Fitting a nanobody to a YcaO domain-containing protein

An arginine, with a long stem to lean on and a positive tip to pair with, stands on a strand of the target, a YcaO domain-containing protein from Amycolatopsis. The binder is a nanobody of 122 residues. Every structure and binding outcome here is computed, not measured.

Target sequence: MYMTTVALAATEGAPQRRLDSNLVVDLLWALAAPELGIQHLRVVTGPGRIRLVVFSVAADARSGALAGKSLCENAIRSAPQLRGWYVEPGAADRPVARSD

Starting nanobody: QVQLQESGGGLVQAGGSLRLSCAASGTFFSIFVLGWYRQAPGKERELVASITSRGRTNYADSVKGRFTISRDNAKNTVYLQMNSLKPEDTAVYYCAVDVFEDAPDEDEWLYWGQGTQVTVSS

Structure prediction before any mutation:
Amino acid sequence: MYMTTVALAATEGAPQRRLDSNLVVDLLWALAAPELGIQHLRVVTGPGRIRLVVFSVAADARSGALAGKSLCENAIRSAPQLRGWYVEPGAADRPVARSD
Amino acid sequence: QVQLQESGGGLVQAGGSLRLSCAASGTFFSIFVLGWYRQAPGKERELVASITSRGRTNYADSVKGRFTISRDNAKNTVYLQMNSLKPEDTAVYYCAVDVFEDAPDEDEWLYWGQGTQVTVSS
């Protein structure tokens, strides 16, 4: 199982709102494709910021790291609630994985 | 699903010492950023000390030179050694965990312990 982090930010031209963390969790679960292997999500929100931890079953560390990023990119494309948000560069690049 | 359990609190005389421990569940401990917060009655919760996954420490000015944060990755435990205790150190002490290396705001810590009471008598 791999643990990976993703950070989202509101663009500078958009309102720097704090989204309801339960809303974000529900949205992400609704968009989580089974092939991503996502087992758990933890979401913390702040003004213009979303921080999430994704626990996934994946074939390797890179696939585990990409599961969270892919979910968030799909959510940004698909959900009106995330209009004006983006995945912060570098936040999803740290390998945060238990190697078995 | 990280669970945190603080221990080592209690009643101590001014000038005394205590060591707080916080045991974390799971196998991801080595990548955690760990912090100790405290909250006295009627006051805002404040950061006391933090330690990054690489071992970089940070302290509140009010505790520098008296308190030391450390971690033992083999035991999944973070410690707060508190020396030269003063009555104003009386508070509930909370362990907190994050995984983001940039200094998190208080409301951005991912997991919190239940707290342990420290009481410093005159």

That arginine is the target's R51. Numbering runs sequentially along each chain, not by an antibody scheme. Changes are always to the nanobody, whose binding loops are CDR1, CDR2 and CDR3. Each variant is made from, and compared with, the best design so far, called the template.

Q: Gain, loss or no change from I31L+F100L?

A: A predicted loss. Leucine replaces its isomer in CDR1 and an aromatic ring in CDR3. Neither the starting design nor the variant can be placed reliably on the target, so contacts offer no explanation.

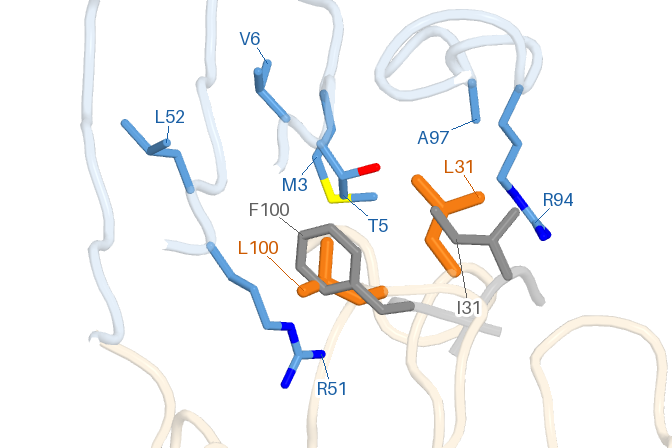
F100L+I31L near target T5, R51 and R94, with old side chains gray, new ones orange and target residues blue. Each close-up shows one of several predicted models, with close polar atoms joined by dashes; the text counts only contacts that most of the models share.

Q: What is the net effect of F100Y+D105K?

A: Essentially none is predicted, and the template stays. CDR3 gains a hydroxyl at position 100 and reverses its charge at 105, but how it meets the target remains uncertain.

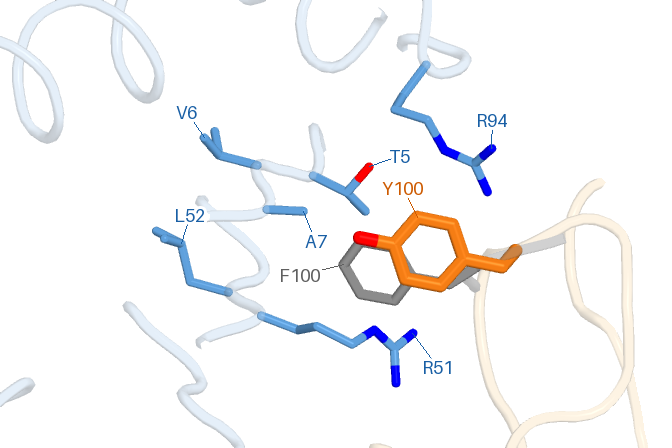
F100Y beside target T5, R51 and R94.

Q: The V99M+Y111K variant and the template bind about equally. True or false?

A: False; the variant is predicted to bind worse. Two long, flexible side chains replace a compact valine and a ring in CDR3, with no dependable pose to show why that hurts.

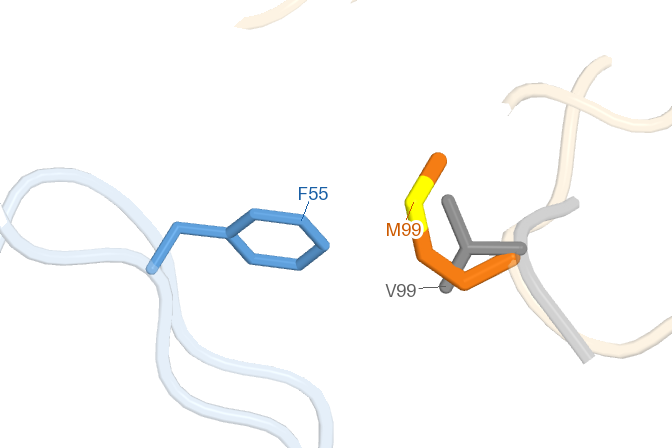
V99M and target F55, with the old binder overlaid on the new pose.

Q: Does D107E+Y111T bring a gain, a loss or no change?

A: A loss in computed binding. The acid at 107 grows by one carbon and the ring at 111 gives way to a small polar group. The interface is too uncertain to interpret.

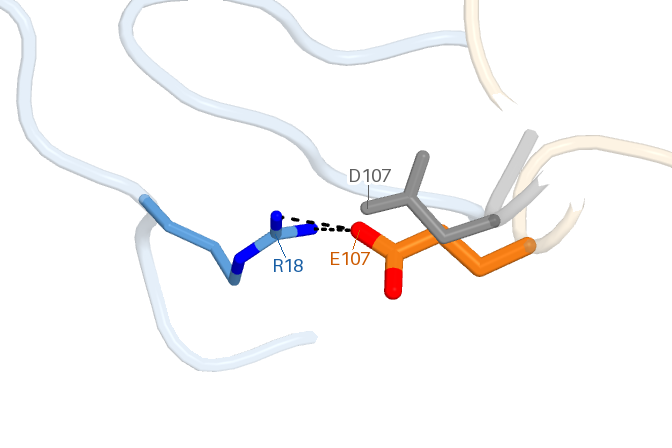
D107E beside target R18.

Q: On balance, what does F28L+L110V do to binding?

A: It brings a predicted net loss. Both side chains shrink while staying hydrophobic. Less surface to bury might be the cause, but no trustworthy contacts support that guess.

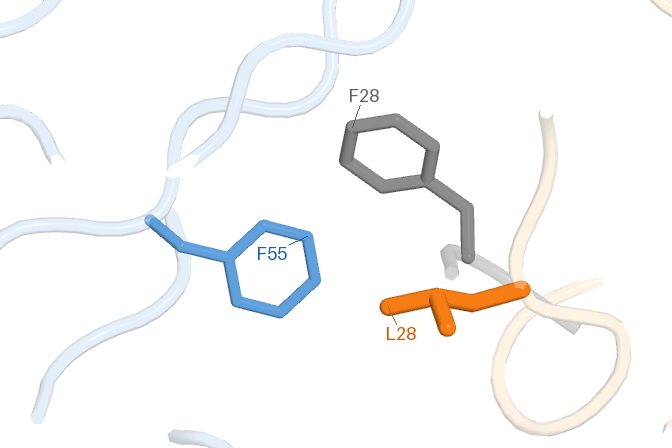
F28L and target F55, with the old binder overlaid on the new pose.

Q: F32L+L110I+Y111V leaves binding about level. True or false?

A: False; modelled binding is worse. Two aromatic rings become smaller aliphatic groups and the branch point at 110 moves. The nanobody still has no settled position, so the cause is unknown.

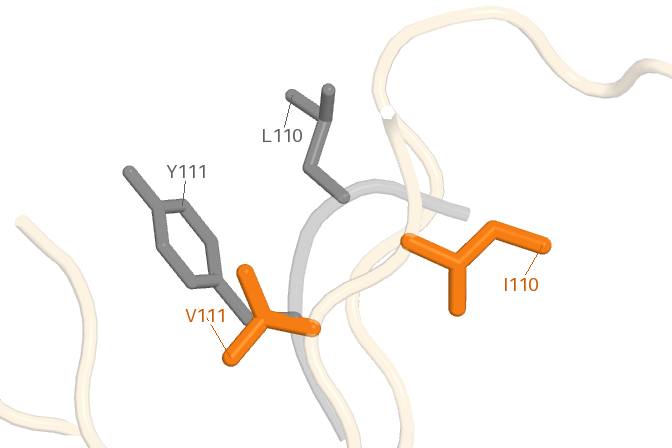
L110I+Y111V, with the old binder overlaid on the new pose and no target residue near enough to draw.

Q: Gain, loss or no change from D107G+Y111I?

A: A predicted loss, so the starting design remains the template. CDR3 gives up a negative charge and a ring, again without a reliable structure to account for the result.

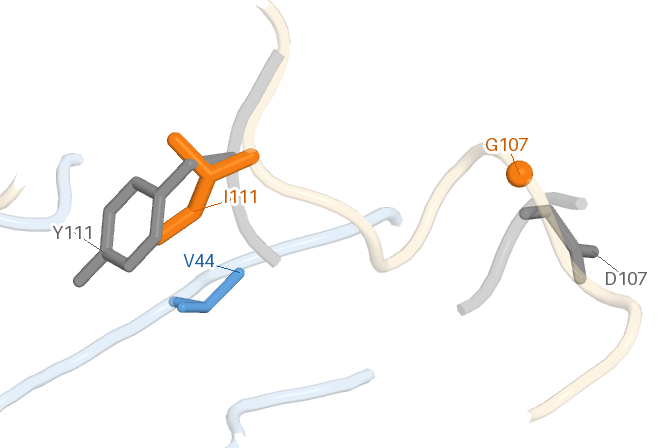
Y111I+D107G and target V44, with the old binder overlaid on the new pose.

Q: What is the net effect of giving the template G26V+A103S+E106P?

A: A net gain in predicted binding, and this variant becomes the template. The nanobody now has a credible pose. Its L110 rests on target R42, V44 and V53 and forms a backbone hydrogen bond with R42, while its E108 makes a salt bridge with target R49.

The new residues make little contact: S103 grazes target R51, and V26 and P106 have no steady partner. The benefit may be indirect, perhaps because proline restricts the shape of CDR3, but the three changes cannot be separated.

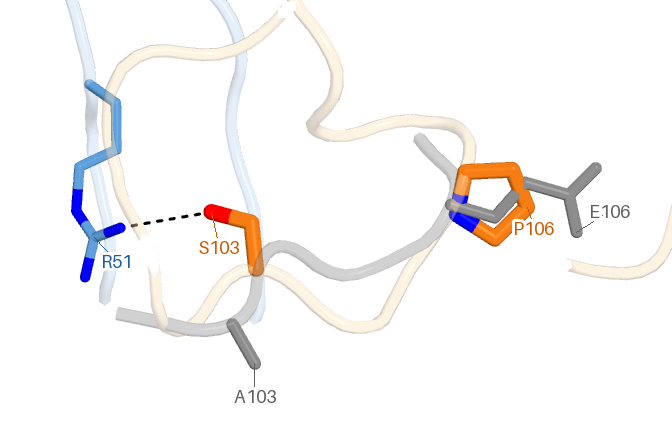
A103S+E106P and target R51, with the old binder overlaid on the new pose.

Q: The S103I+L110R variant binds about as well as the template. True or false?

A: False; it is predicted to bind far worse, and its placement becomes uncertain. S103 only brushes target R51, so position 110 is the likelier cause. An arginine there would bring positive charge against the target's two valines and R42.

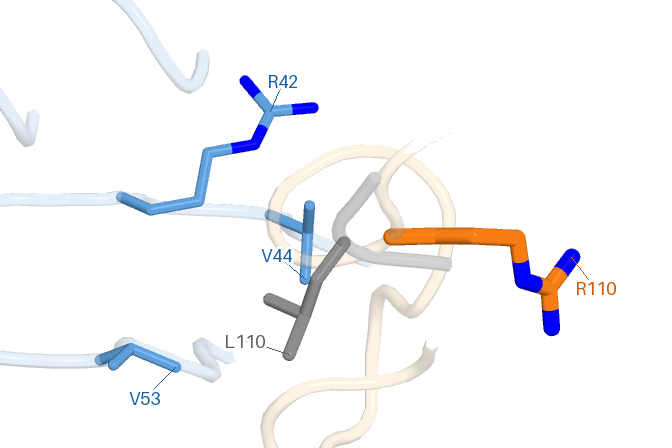
L110R by target R42, V44 and V53, with the variant superposed on the template's pose.

Q: Is T27N+E108Q+L110G a gain, a loss or no change?

A: A large predicted loss, leaving no clear pose. T27 merely skims the target's tail, but the other changes remove more. Neutral glutamine cannot keep the salt bridge to target R49, and glycine has no side chain to cover target V44 and V53. Either could explain the drop.

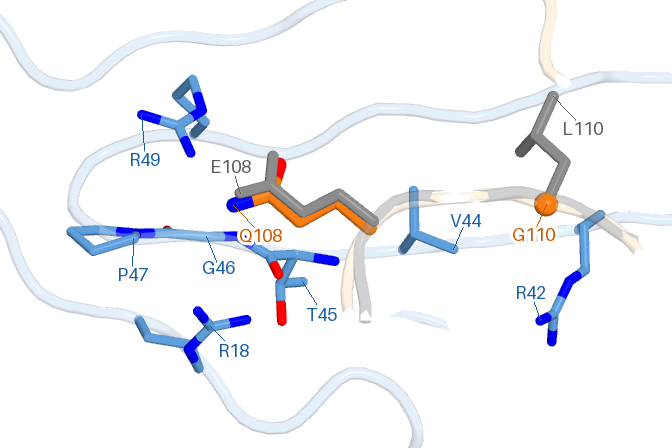
E108Q+L110G by target R42, V44, G46 and R49, superposed on the template's pose.

Q: What does D98S+F100D do to binding overall?

A: It gives a large predicted gain and becomes the template. F100 lies against target T5, V6, R51 and R94, whereas D100 both packs against R51 and forms a salt bridge with it, despite the like charge of target E88 nearby. The nanobody's V99 and E101 also engage R51, by packing and a salt bridge respectively. Its F32 reaches target V53, and its F28 leaves target F55.

Charge pairing around R51 is a plausible reason. Position 98 has no steady target contact before or after, although its change could still help by reshaping the loop.

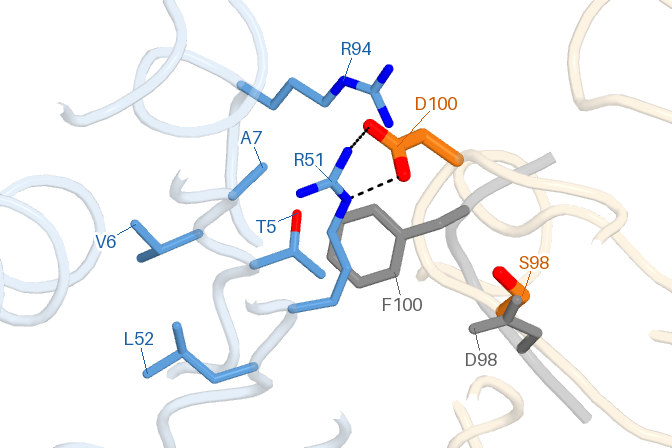
F100D+D98S near target T5, V6, R51 and R94.

Q: D105F+W109F+L110R+Y111F makes little difference to binding. True or false?

A: False; computed binding is far worse, with no reliable placement. D105F removes a salt bridge to target R18, and L110R again puts a charge at a hydrophobic contact. The aromatic swaps near target R42 look milder, but their share is unknown.

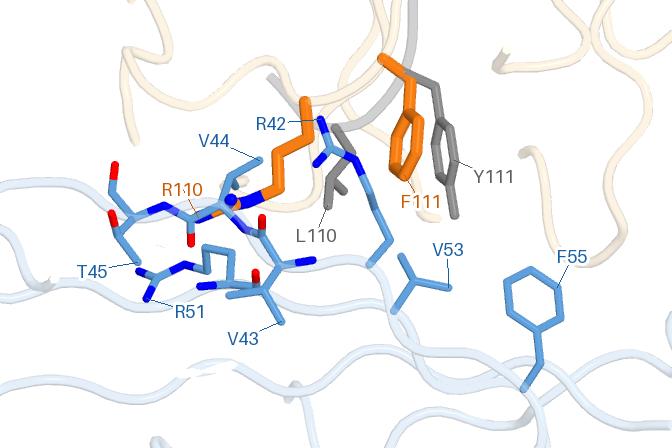
L110R+Y111F by target R42, V44, V53 and F55, superposed on the template's pose.

Q: Gain, loss or no change from F28M+D107Y+L110R?

A: A large loss is predicted, and the pose becomes doubtful. In the template, the F28 ring sits against target V96 and A97, while D107 makes only glancing contacts. L110R is a recurring suspect, though it is never tested alone and losing the ring may matter too.

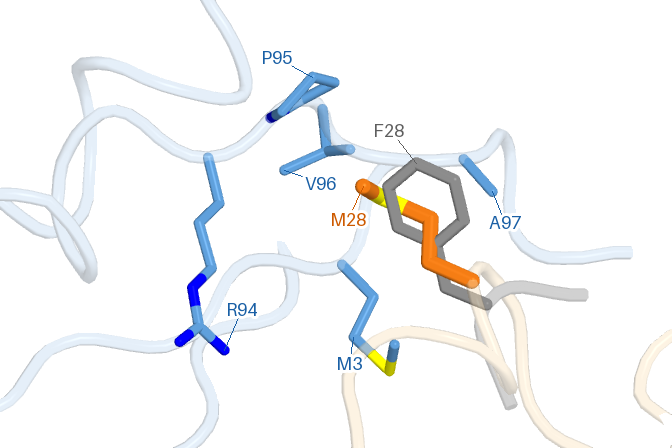
F28M by target P95, V96 and A97, superposed on the template's pose.

Q: What is the net effect of T27V+I31L+V99I?

A: No net effect is predicted, so the changes are not kept. I99 meets target T5 and R51 just as valine does. Light touches give way to packing of V27 against target M3 and A97, and of L31 against target R94.

Elsewhere, the nanobody's D107 pairs with target R18, its Y111 replaces its F32 on target V53, and its L110 stops packing against target R42. These trades seem to cancel: new contacts need not make a better design.

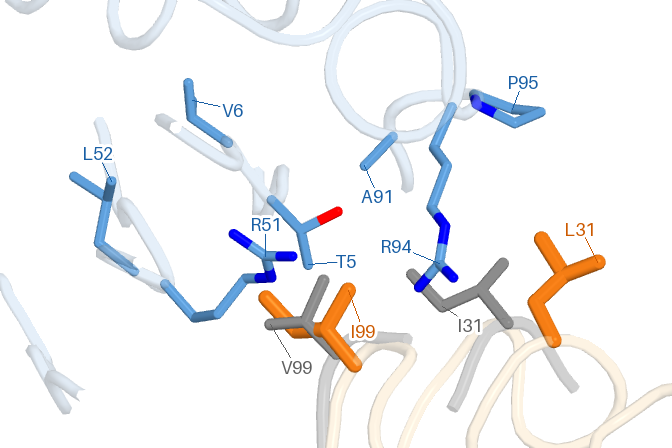
V99I+I31L near target T5, R51 and R94.

Q: The D100W+E108P variant and the template bind about equally. True or false?

A: False; the variant is expected to bind far worse and finds no convincing pose. The two acids it removes form salt bridges with target R51 and R49. Losing both is a likely cause, though tryptophan's bulk or proline's rigid backbone could also distort CDR3.

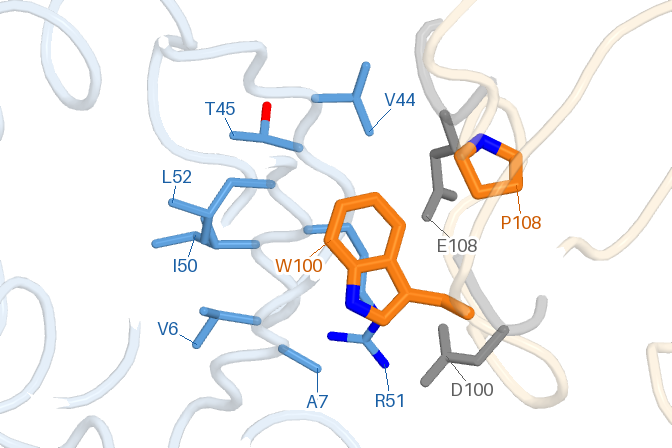
D100W+E108P by target V44, T45 and R51, superposed on the template's pose.

Q: Does T27Y+F28A+L110Y mean a gain, a loss or no change?

A: A large predicted loss, with the interface no longer well defined. T27 hardly reaches target R98, but F28A removes the ring lying on target V96 and A97. Tyrosine may also be too bulky for the place L110 fills against target V44 and V53.

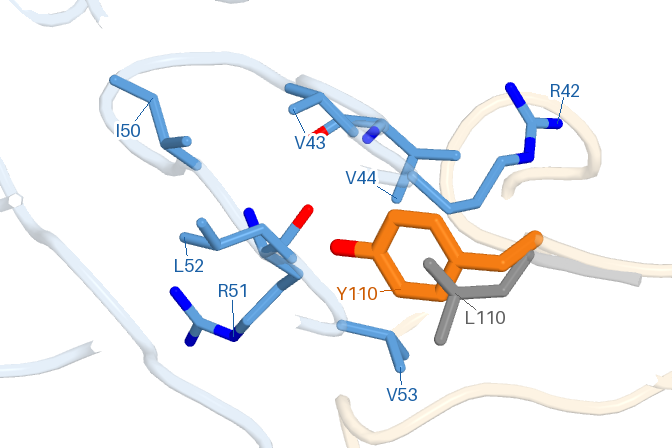
L110Y by target R42, V44 and V53, superposed on the template's pose.

Q: Taken together, what does I31Q+R54G+E101D+Y111W do to binding?

A: It yields a predicted net gain and becomes the template. Q31 makes a backbone hydrogen bond with target R94, which isoleucine only grazes. The shorter acid at 101 moves its salt bridge from target R51 to R49, and the larger ring at 111 lies on target V53 instead of R42. Position 54, in CDR2, has no lasting contact either way.

The nanobody's V26 also settles against target M3, while its F32 and L110 stop packing against target V53 and R42 respectively. Better placed acids and a broader hydrophobic ring may both help, but no single change can take the credit.

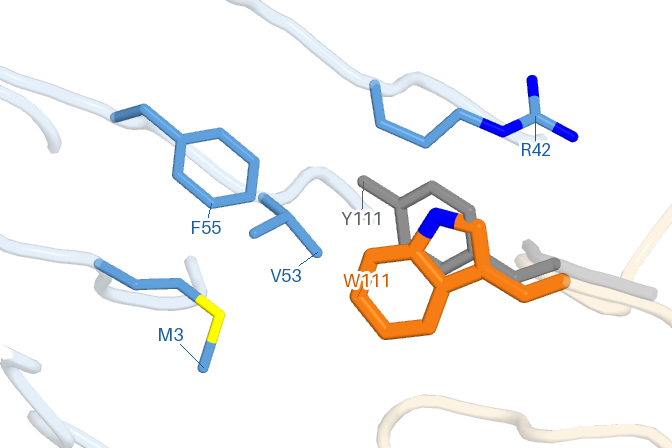
Y111W near target M3, R42, V53 and F55.

Q: F28R+Q31G+V99L+D100A leaves binding about the same. True or false?

A: False; predicted binding is far worse, and no dependable pose remains. D100A removes an acid that now bridges both target R49 and R51, and F28R puts a charge where a ring covers target P95 and V96. Both look costly, and the changes at 31 and 99 may further disturb contacts with target R94 and R51.

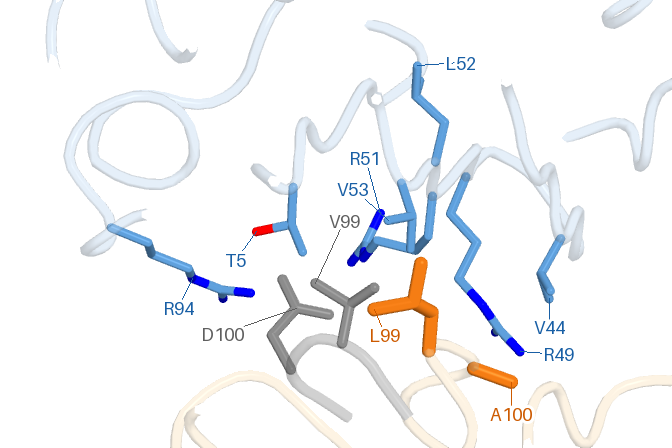
V99L+D100A near target T5, R49 and R51.

Q: Gain, loss or no change from V26G+Q31I+D100F+D101E?

A: A large predicted loss, so the template stands. Restoring these four starting residues shifts the pose. G26 loses touch with target M3, while I31 packs against M3 and keeps the backbone hydrogen bond to target R94. F100 lies on target T5, R51, L52 and V53 but cannot form salt bridges, and the acid at 101 leaves target R49 for R94.

The nanobody's D102 picks up target R51, but its F32 leaves target M3 and T5, and its F28 leaves target P95. The new contacts apparently fail to replace the old charge pairing and packing.

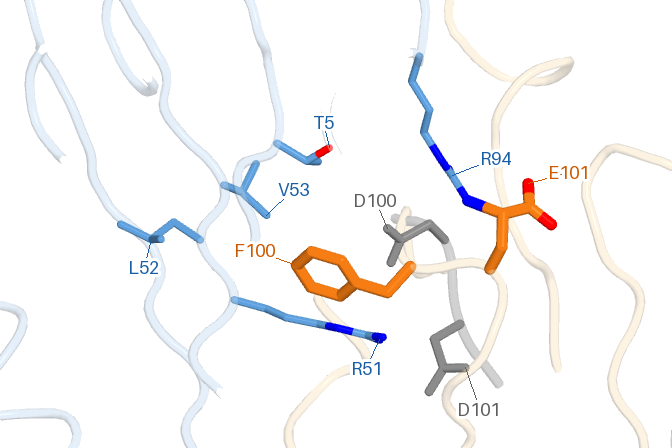
D100F+D101E near target T5, R51, V53 and R94, with the old binder overlaid on the new pose.

The best design overall carries G26V+I31Q+R54G+D98S+F100D+E101D+A103S+E106P+Y111W. It is predicted to bind far better than the starting nanobody, through a confidently modelled interface.

Final nanobody: QVQLQESGGGLVQAGGSLRLSCAASVTFFSQFVLGWYRQAPGKERELVASITSGGRTNYADSVKGRFTISRDNAKNTVYLQMNSLKPEDTAVYYCAVSVDDDSPDPDEWLWWGQGTQVTVSS

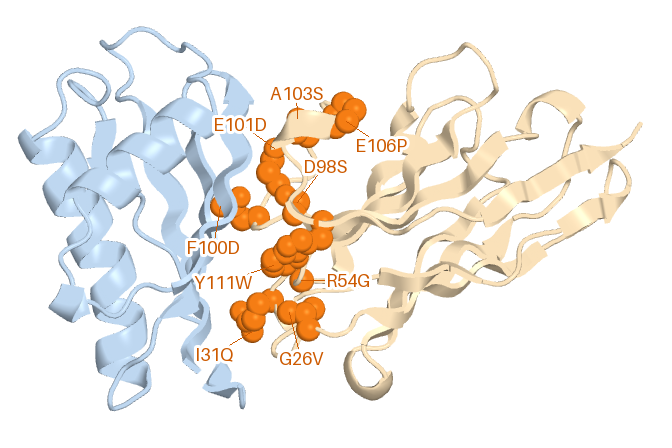
The whole final complex, with the target pale blue, the binder pale orange and side chains that differ from the start as orange spheres.

The predictions favor an acidic CDR3 facing the target's arginines. The nanobody's D100 pairs with target R49 and R51, its D101 and E108 with R49, and its D105 with R18. Beside these charges they favor hydrophobic side chains: valine at 99 against target R51, leucine at 110 over target V44 and V53 with a backbone hydrogen bond to R42, and an aromatic ring at 111, here tryptophan on target V53.

In CDR1, the favored design lays V26 on target M3, F32 on target M3 and T5, and F28 on target P95 and V96. Position 31 appears more tolerant, since glutamine and isoleucine can each make the backbone hydrogen bond to target R94.

The predictions disfavor variants that remove the paired acids, take away the ring at 28 or 111, or replace L110 with a charged, tiny or bulky residue. Because every variant combines changes, these preferences are inferences, and the best supported are an aspartate at 100 and a leucine at 110.